User: The target is mRNA interferase, with this sequence: MPEYKRGDVWLANLNPVTGSEQGRTRPVIIIQNEIANEYSPVVIIAAMTTTVGSQKYPTEVHVSAPEGGLRRDSVILLNQIRTIDKKRLIERWGRLSPKTMKKLDEALKISLGLVPL

The starting nanobody is: DVQLVESGGGLVQPGGSLRLSCAASGRISSSRPMGWFRQAPGKEREFVVAIYGDGSIDDAVSLEGRFTISRDNAKNTVYLQINSLRPEDTAVYYCASTREDDDGYLRMESDYDYWGQGTLVTVSS

Structure prediction before any mutation:
């Protein structure tokens, strides 16, 4: 039985999507609490991209390969949060470091309007 | 205006090795992503491995590291080294590339724009 933990990096199928949503098959980070991870049929995730723009945004977290099992240097997009069925999770690649998760938590608060910019 | 031509397929015994080649012609940058897929009889085409312009490699975990991709930019060719061949590796192997550089991981058939004709690998005891 697979275990789903906050901070785990999973390859996921994010299709279909609408508009500016991040789609396709890509790594995602589980950000859901551990009770929901154990008992819910769904999981809350943040999407990742390998496009590194010239501008830095407070809702983005940069992660260098091979952290979390990533194959490529990547950016976690805390403005691309989705609730997805666990069936969309294809394979577990690894887990982010506590330091990276600390940065992720701050970016998440900003993205959700829980702290002032 | 872009053609991909695979070669190197054939009949091999279990435990053997093969090296497949994919030569690209036309106006395709040596920095373009290139990938390998395979299709066994009666199954859908499945992702094997990709190499990106920055040299990073994304391989399918289920293939247990037996498949190694490399690139010769001077010849505009990618290679797929297949080791420890098993009967279940019997398939037509396809190489693929994209029209534009793209972000992310190119794991799906729909992520690729150009396809070769395929080369058959048969593993028999």
């Amino acid at each position: 039985m697979p275990e789903y933990k906050r901070g785990d990096v999973w390859l996921a199928n994010l299709n279909p999507v609408t508009g500016s949503e991040q789609g396709r098959t890509r790594p995602v980070i589980i950000i859901q609490n551990e009770i929901a991870n154990e008992y819910s049929p769904v999981v809350i995730i943040a999407a990742m991209t390998t496009t590194v723009g010239s501008q830095k945004y407070p809702t983005e977290v940069h992660v260098s390969a091979p952290e979390g099992g990533l194959r490529r240097d990547s950016v976690i997009l805390l403005n691309q949060i989705r609730t997805i069925d666990k069936k969309r999770l294809i394979e577990r690649w690894g887990r982010l470091s506590p330091k990276t998760m600390k940065k992720l938590d701050e970016a998440l608060k900003i993205s959700l309007g829980l702290v002032p910019l | 205006d872009v053609q991909l031509v695979e070669s190197g397929g054939g009949l091999v015994q279990p435990g053997g090795s093969l090296r497949l080649s994919c030569a690209a012609s036309g106006r395709i940058s040596s920095s373009r992503p290139m990938g390998w897929f395979r299709q066994a009889p009666g199954k859908e085409r499945e992702f094997v491995v990709a190499i990106y312009g920055d040299g990073s490699i994304d391989d399918a975990v289920s293939l247990e590291g037996r498949f190694t991709i490399s690139r010769d930019n001077a010849k505009n060719t990618v290679y797929l080294q297949i080791n420890s061949l098993r009967p279940e590796d019997t398939a037509v192997y396809y190489c693929a590339s994209t029209r534009e550089d793209d972000d992310g991981y190119l794991r799906m058939e729909s992520d690729y724009d150009y396809w070769g004709q395929g080369t058959l690998v048969t593993v028999s005891s």

All structures and binding outcomes here are a model's predictions, not laboratory measurements.

What happens on changing the binder's isoleucine 57 to valine, leucine 106 to serine and arginine 107 to tyrosine?

Reply: Predicted affinity falls, so the starting design remains the parent. There, Arg107 rests against the target's Leu11 and Thr25, while Ile57 and Leu106 hardly reach the target. The model cannot place the edited binder reliably, and no single edit can be blamed.

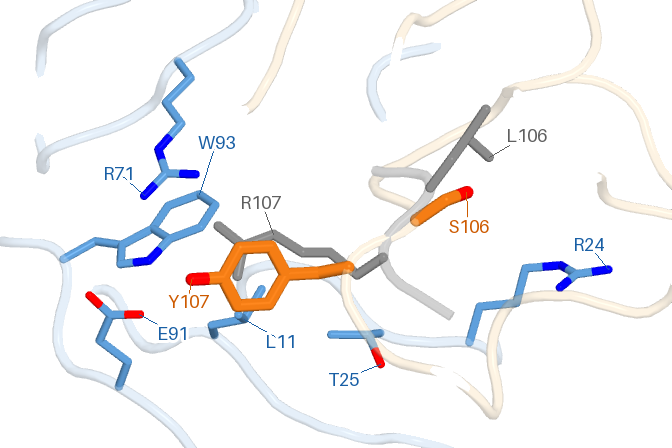
Arginine 107 to tyrosine and leucine 106 to serine near target Leu11, Arg24 and Thr25, with old side chains gray, new ones orange and target residues blue. Dashes in these pictures mark polar contacts in a single prediction; the description keeps to bonds found in a majority of the models.

User: What about tyrosine 52 to alanine?

Reply: It is predicted to be severely damaging, and the parent stays. Tyr52, in the binder's CDR2 loop, lies against target Arg72. With alanine no dependable binding mode emerges, suggesting that the ring's broad face is an important support for that arginine.

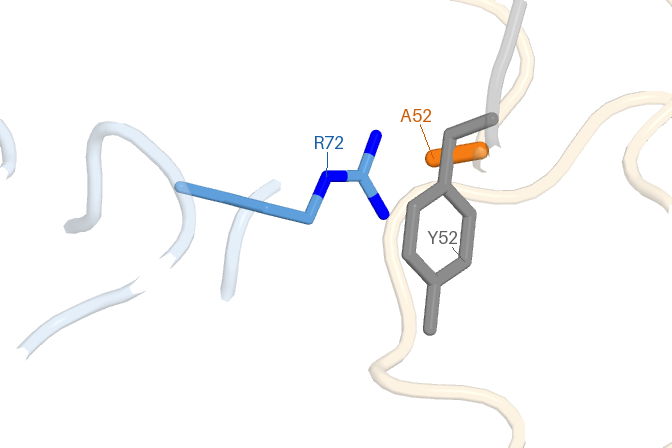
Tyrosine 52 to alanine, overlaid on the parent's pose beside target Arg72.

User: And aspartate 54 to glutamate, serine 56 to aspartate and leucine 106 to phenylalanine?

Reply: Together they are predicted to improve binding, making this design the parent. The salt bridge to target Arg72 passes from binder position 54 to Asp56, replacing serine's hydrogen bond. In CDR3, Phe106 settles against target Arg24, and Asp102 switches its salt bridge from target Arg24 to Arg72. The edits' separate contributions are unresolved.

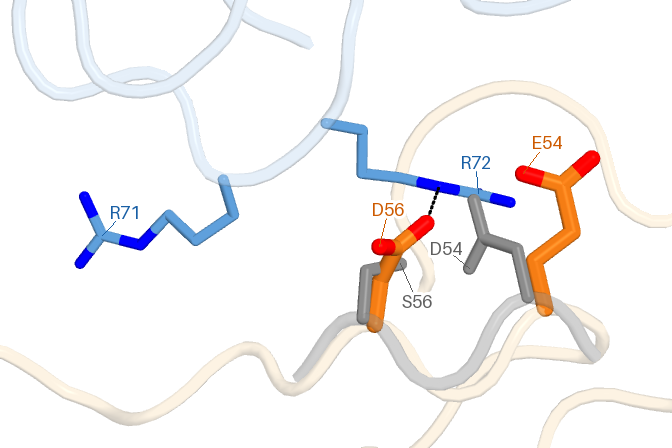
Serine 56 to aspartate and aspartate 54 to glutamate near target Arg71 and Arg72.

User: How does aspartate 58 to glutamine fare?

Reply: This design is less likely to bind, by the model, and is dropped. Asp58 in CDR2 touches target Arg71 and pairs with its charge, whereas neutral glutamine finds no lasting partner. The binder shifts and its Tyr52 leaves target Arg72, so the salt bridge probably helps position the loop.

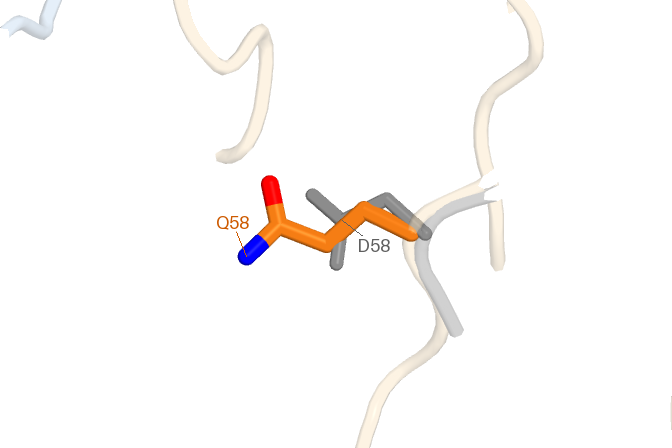
Aspartate 58 to glutamine, with the parent overlaid on the new pose.

User: What does tyrosine 52 to glutamine do?

Reply: It is predicted to destabilize the complex, so tyrosine stays. Glutamine only grazes target Arg72, and the binder moves, losing contacts with target Arg71 and Glu91. A flexible amide seems a poor substitute for the ring.

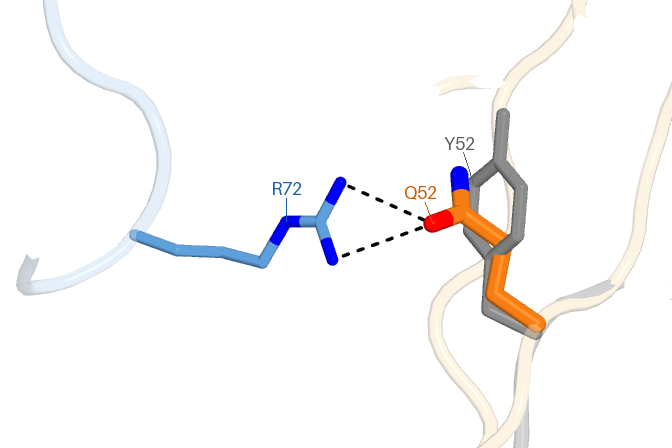
Tyrosine 52 to glutamine beside target Arg72, with the parent overlaid on the new pose.

User: And returning aspartate 56 to serine?

Reply: Predicted affinity rises, giving a new parent. Ser56 gives up the salt bridge and packing with target Arg72, but binder Glu54 takes over the bridge. One acid may be enough here, with two neighbors competing for the same arginine.

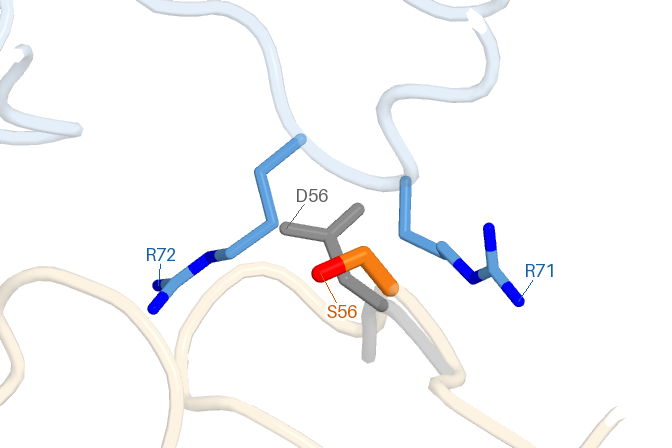
Aspartate 56 to serine near target Arg71 and Arg72.

User: What about phenylalanine 106 to tryptophan?

Reply: The edit is predicted to impair binding greatly and is discarded. Both rings lie against target Arg24, so the contacts do not explain the difference.

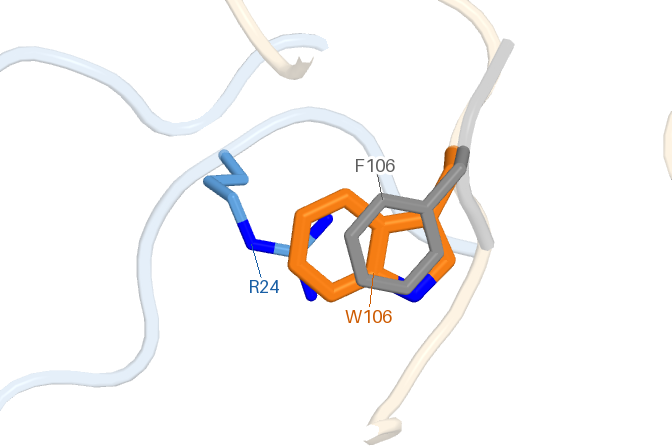
Phenylalanine 106 to tryptophan beside target Arg24.

User: What comes of glutamate 54 to histidine, aspartate 58 to glycine and aspartate 103 to glutamate?

Reply: Predicted affinity falls sharply, and the parent stands. The salt bridges from Glu54 and Asp58 to target Arg72 and Arg71 lose their acids, and Asp103, which engages target Arg26 and nearby threonines, is lengthened. No convincing complex forms in the model. Lost charge is a plausible cause, though this design cannot separate the edits.

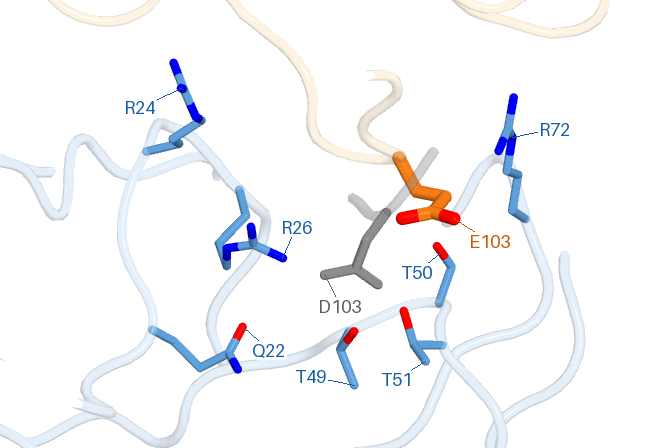
Aspartate 103 to glutamate near target Arg26, Thr49, Thr50 and Thr51.

User: And aspartate 103 to glutamate alone?

Reply: It is predicted to be advantageous and joins the parent. The longer CDR3 acid keeps the salt bridge to target Arg26 and trades some hydrogen bonds for packing against target Thr49 and Thr50. Binder Asp59 also gains a salt bridge to target Arg71. This points to the edits at 54 and 58 as the previous design's problem.

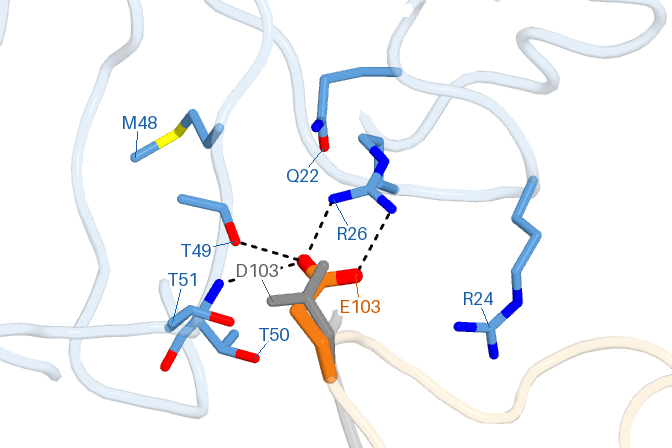
Aspartate 103 to glutamate among target Arg24, Arg26, Thr49 and Thr50.

User: How about phenylalanine 106 to glycine with arginine 107 to phenylalanine?

Reply: The pair is predicted to be highly damaging and is not kept. Phe107 meets target Leu11 and Trp93 but cannot replace arginine's salt bridge to target Glu91, and binder Asp59 lets go of target Arg71. Glycine loses only faint contacts, though it may loosen the loop. Either edit could be responsible.

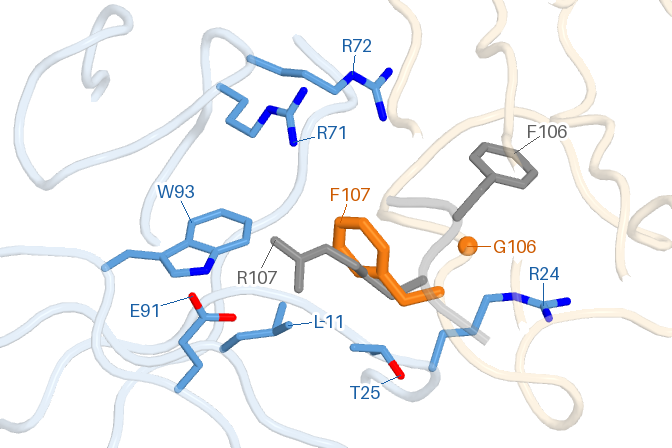
Arginine 107 to phenylalanine and phenylalanine 106 to glycine near target Leu11, Glu91 and Trp93.

User: What about glycine 104 to aspartate with phenylalanine 106 to leucine?

Reply: These edits are predicted to stabilize the complex, and both carry forward. Gly104 offers only backbone hydrogen bonds, while Asp104 forms salt bridges with target Arg24 and Arg26 and a hydrogen bond to target Thr49. It takes over the Arg26 and Thr49 contacts from binder Glu103, and seems better placed within this basic patch. Leu106, like the phenylalanine, only brushes the target.

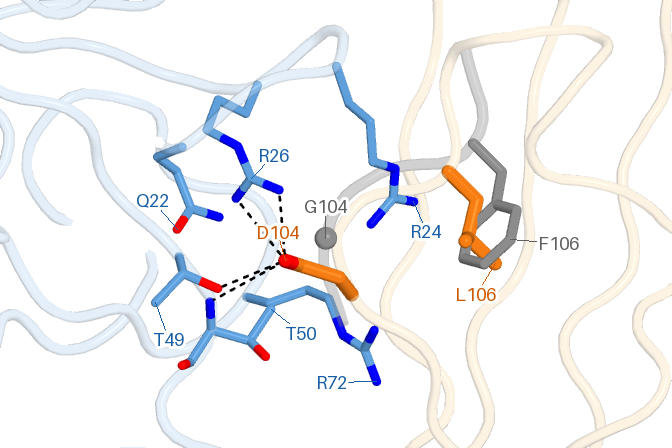
Glycine 104 to aspartate and phenylalanine 106 to leucine near target Arg24, Arg26 and Thr49.

User: And isoleucine 57 to phenylalanine, tyrosine 105 to lysine and arginine 107 to tyrosine?

Reply: By the model, this design is far less likely to bind, so the parent is unchanged. Tyr105 normally nestles among target Pro27, Thr50, Arg72 and Trp93, where lysine would bring a positive charge and no ring. Arg107's bridge to target Glu91 is also forfeited. With combined edits and no trustworthy structure, these are only possible causes.

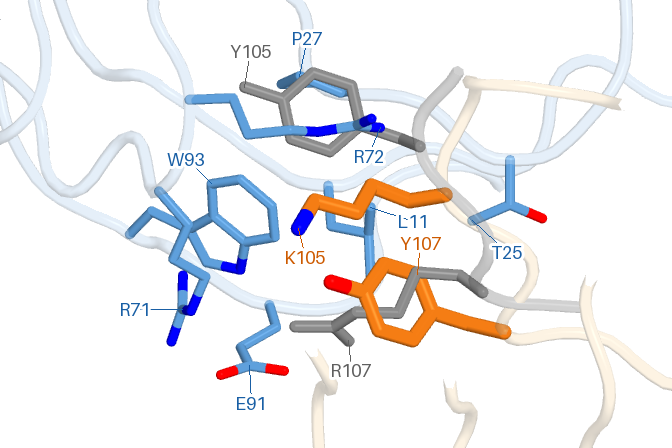
Tyrosine 105 to lysine and arginine 107 to tyrosine near target Pro27, Arg72, Glu91 and Trp93.

User: What does aspartate 58 to alanine do?

Reply: Predicted affinity falls steeply, and aspartate stays. Alanine cannot pair with target Arg71, and the model no longer settles on a placement. As with glutamine, the missing charge probably matters.

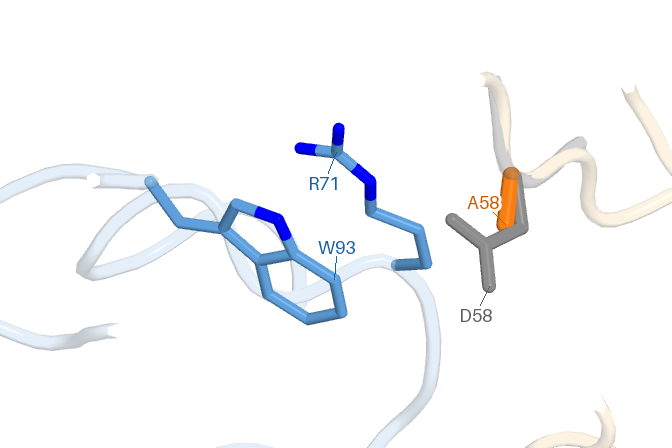
Aspartate 58 to alanine, overlaid on the parent's pose near target Arg71 and Trp93.

User: What about serine 56 to tyrosine, aspartate 58 to glutamate and tyrosine 105 to phenylalanine?

Reply: They are predicted to destabilize the complex badly, and none is kept. Tyr56 gains packing against target Arg72, but Glu58 lies against target Trp93 instead of pairing with Arg71. Phe105 still packs, yet loses tyrosine's hydrogen bonds to target Ser74, Arg24 and the Arg72 backbone. Acid length and the hydroxyl may both count, though neither is isolated.

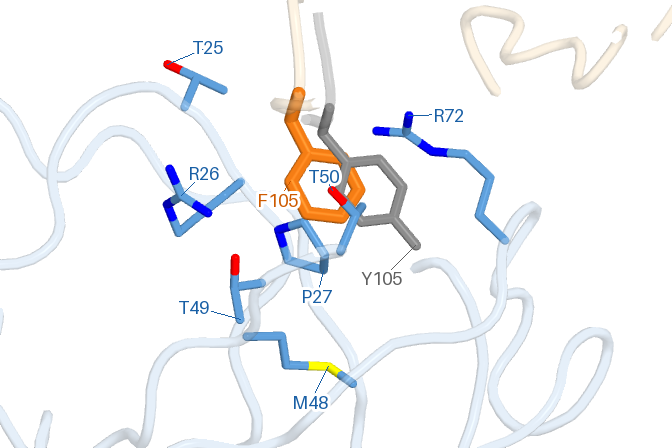
Tyrosine 105 to phenylalanine near target Arg26, Pro27, Thr49 and Thr50.

User: And aspartate 104 to glycine?

Reply: This reversal is predicted to impair binding, so Asp104 remains. Glycine's backbone bonds to target Thr50 and Arg72, but the position's salt bridges to target Arg24 and Arg26 vanish. Since binder Leu106 is unchanged, this isolates a benefit from the aspartate.

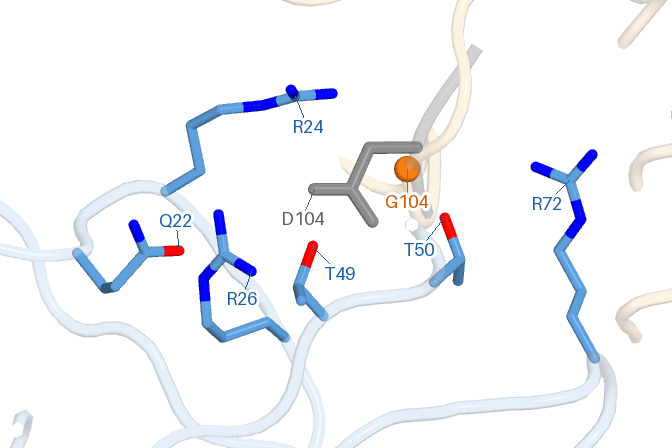
Aspartate 104 to glycine near target Arg24, Arg26, Thr50 and Arg72.

User: How does glutamate 54 to alanine fare?

Reply: Predicted affinity falls, and the parent keeps glutamate. Alanine loses the salt bridge to target Arg72, and binder Asp58 also parts from target Arg71, suggesting that these CDR2 contacts support each other.

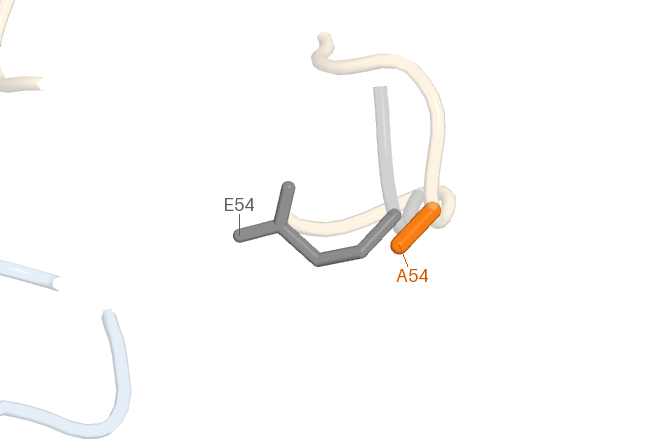
Glutamate 54 to alanine, with the parent overlaid on the new pose.

User: And glutamate 54 to tyrosine, aspartate 58 to tyrosine and tyrosine 105 to isoleucine?

Reply: The combination is predicted to be very damaging and is set aside. It removes the acids that these positions offer target Arg72 and Arg71, along with the ring beside target Pro27 and Trp93. The binder's placement becomes uncertain, and any of these losses could contribute.

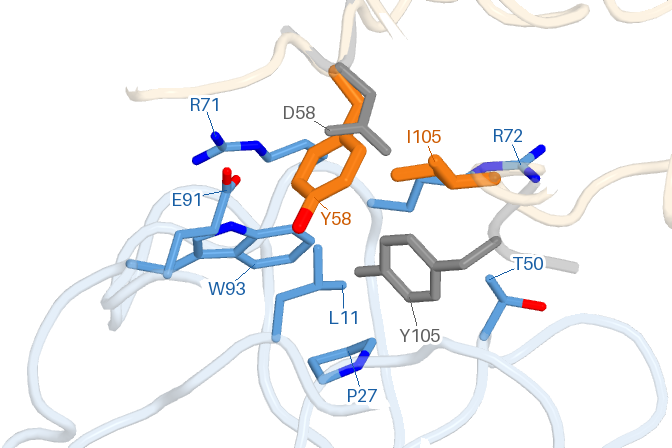
Tyrosine 105 to isoleucine and aspartate 58 to tyrosine, overlaid on the parent's pose near target Pro27, Arg71 and Trp93.

User: Which design is best overall, and what does this target want?

Reply: The current parent is best, with predicted affinity far above the start. Its net edits are aspartate 54 to glutamate, aspartate 103 to glutamate and glycine 104 to aspartate.

Its sequence is: DVQLVESGGGLVQPGGSLRLSCAASGRISSSRPMGWFRQAPGKEREFVVAIYGEGSIDDAVSLEGRFTISRDNAKNTVYLQINSLRPEDTAVYYCASTREDDEDYLRMESDYDYWGQGTLVTVSS

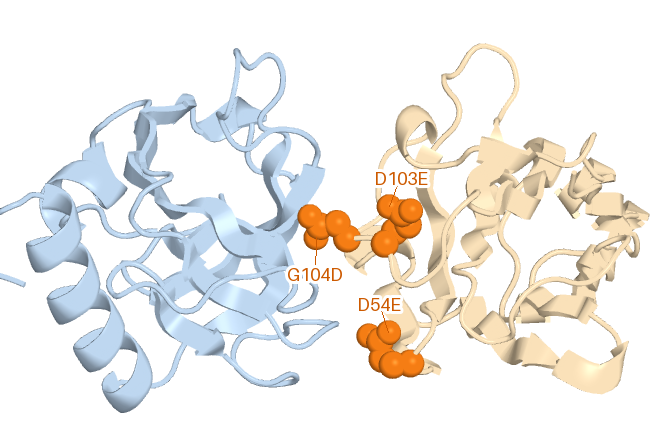
The final complex, with the target pale blue, the binder pale orange and side chains that differ from the start as orange spheres.

The predictions favor well-placed acids facing the target's arginines: binder Glu54 at Arg72, Asp58 and Asp59 at Arg71, Asp104 at Arg24 and Arg26, and Asp111 at Arg24. Glutamate is preferred to aspartate at binder position 103, at least alongside Gly104.

They also favor the ring of Tyr52 against target Arg72. Binder Tyr105 combines packing with hydrogen bonds, and Arg107 pairs with target Glu91. Both look worth keeping, although they are only edited in combinations. Binder Val61 and Met108 add nonpolar packing.

On the binder, the predictions disfavor removing the charge at 54, 58 or 104, losing the ring at 52, and placing tryptophan at 106. More negative charge does not always help, since serine is preferred to aspartate at 56 beside Glu54.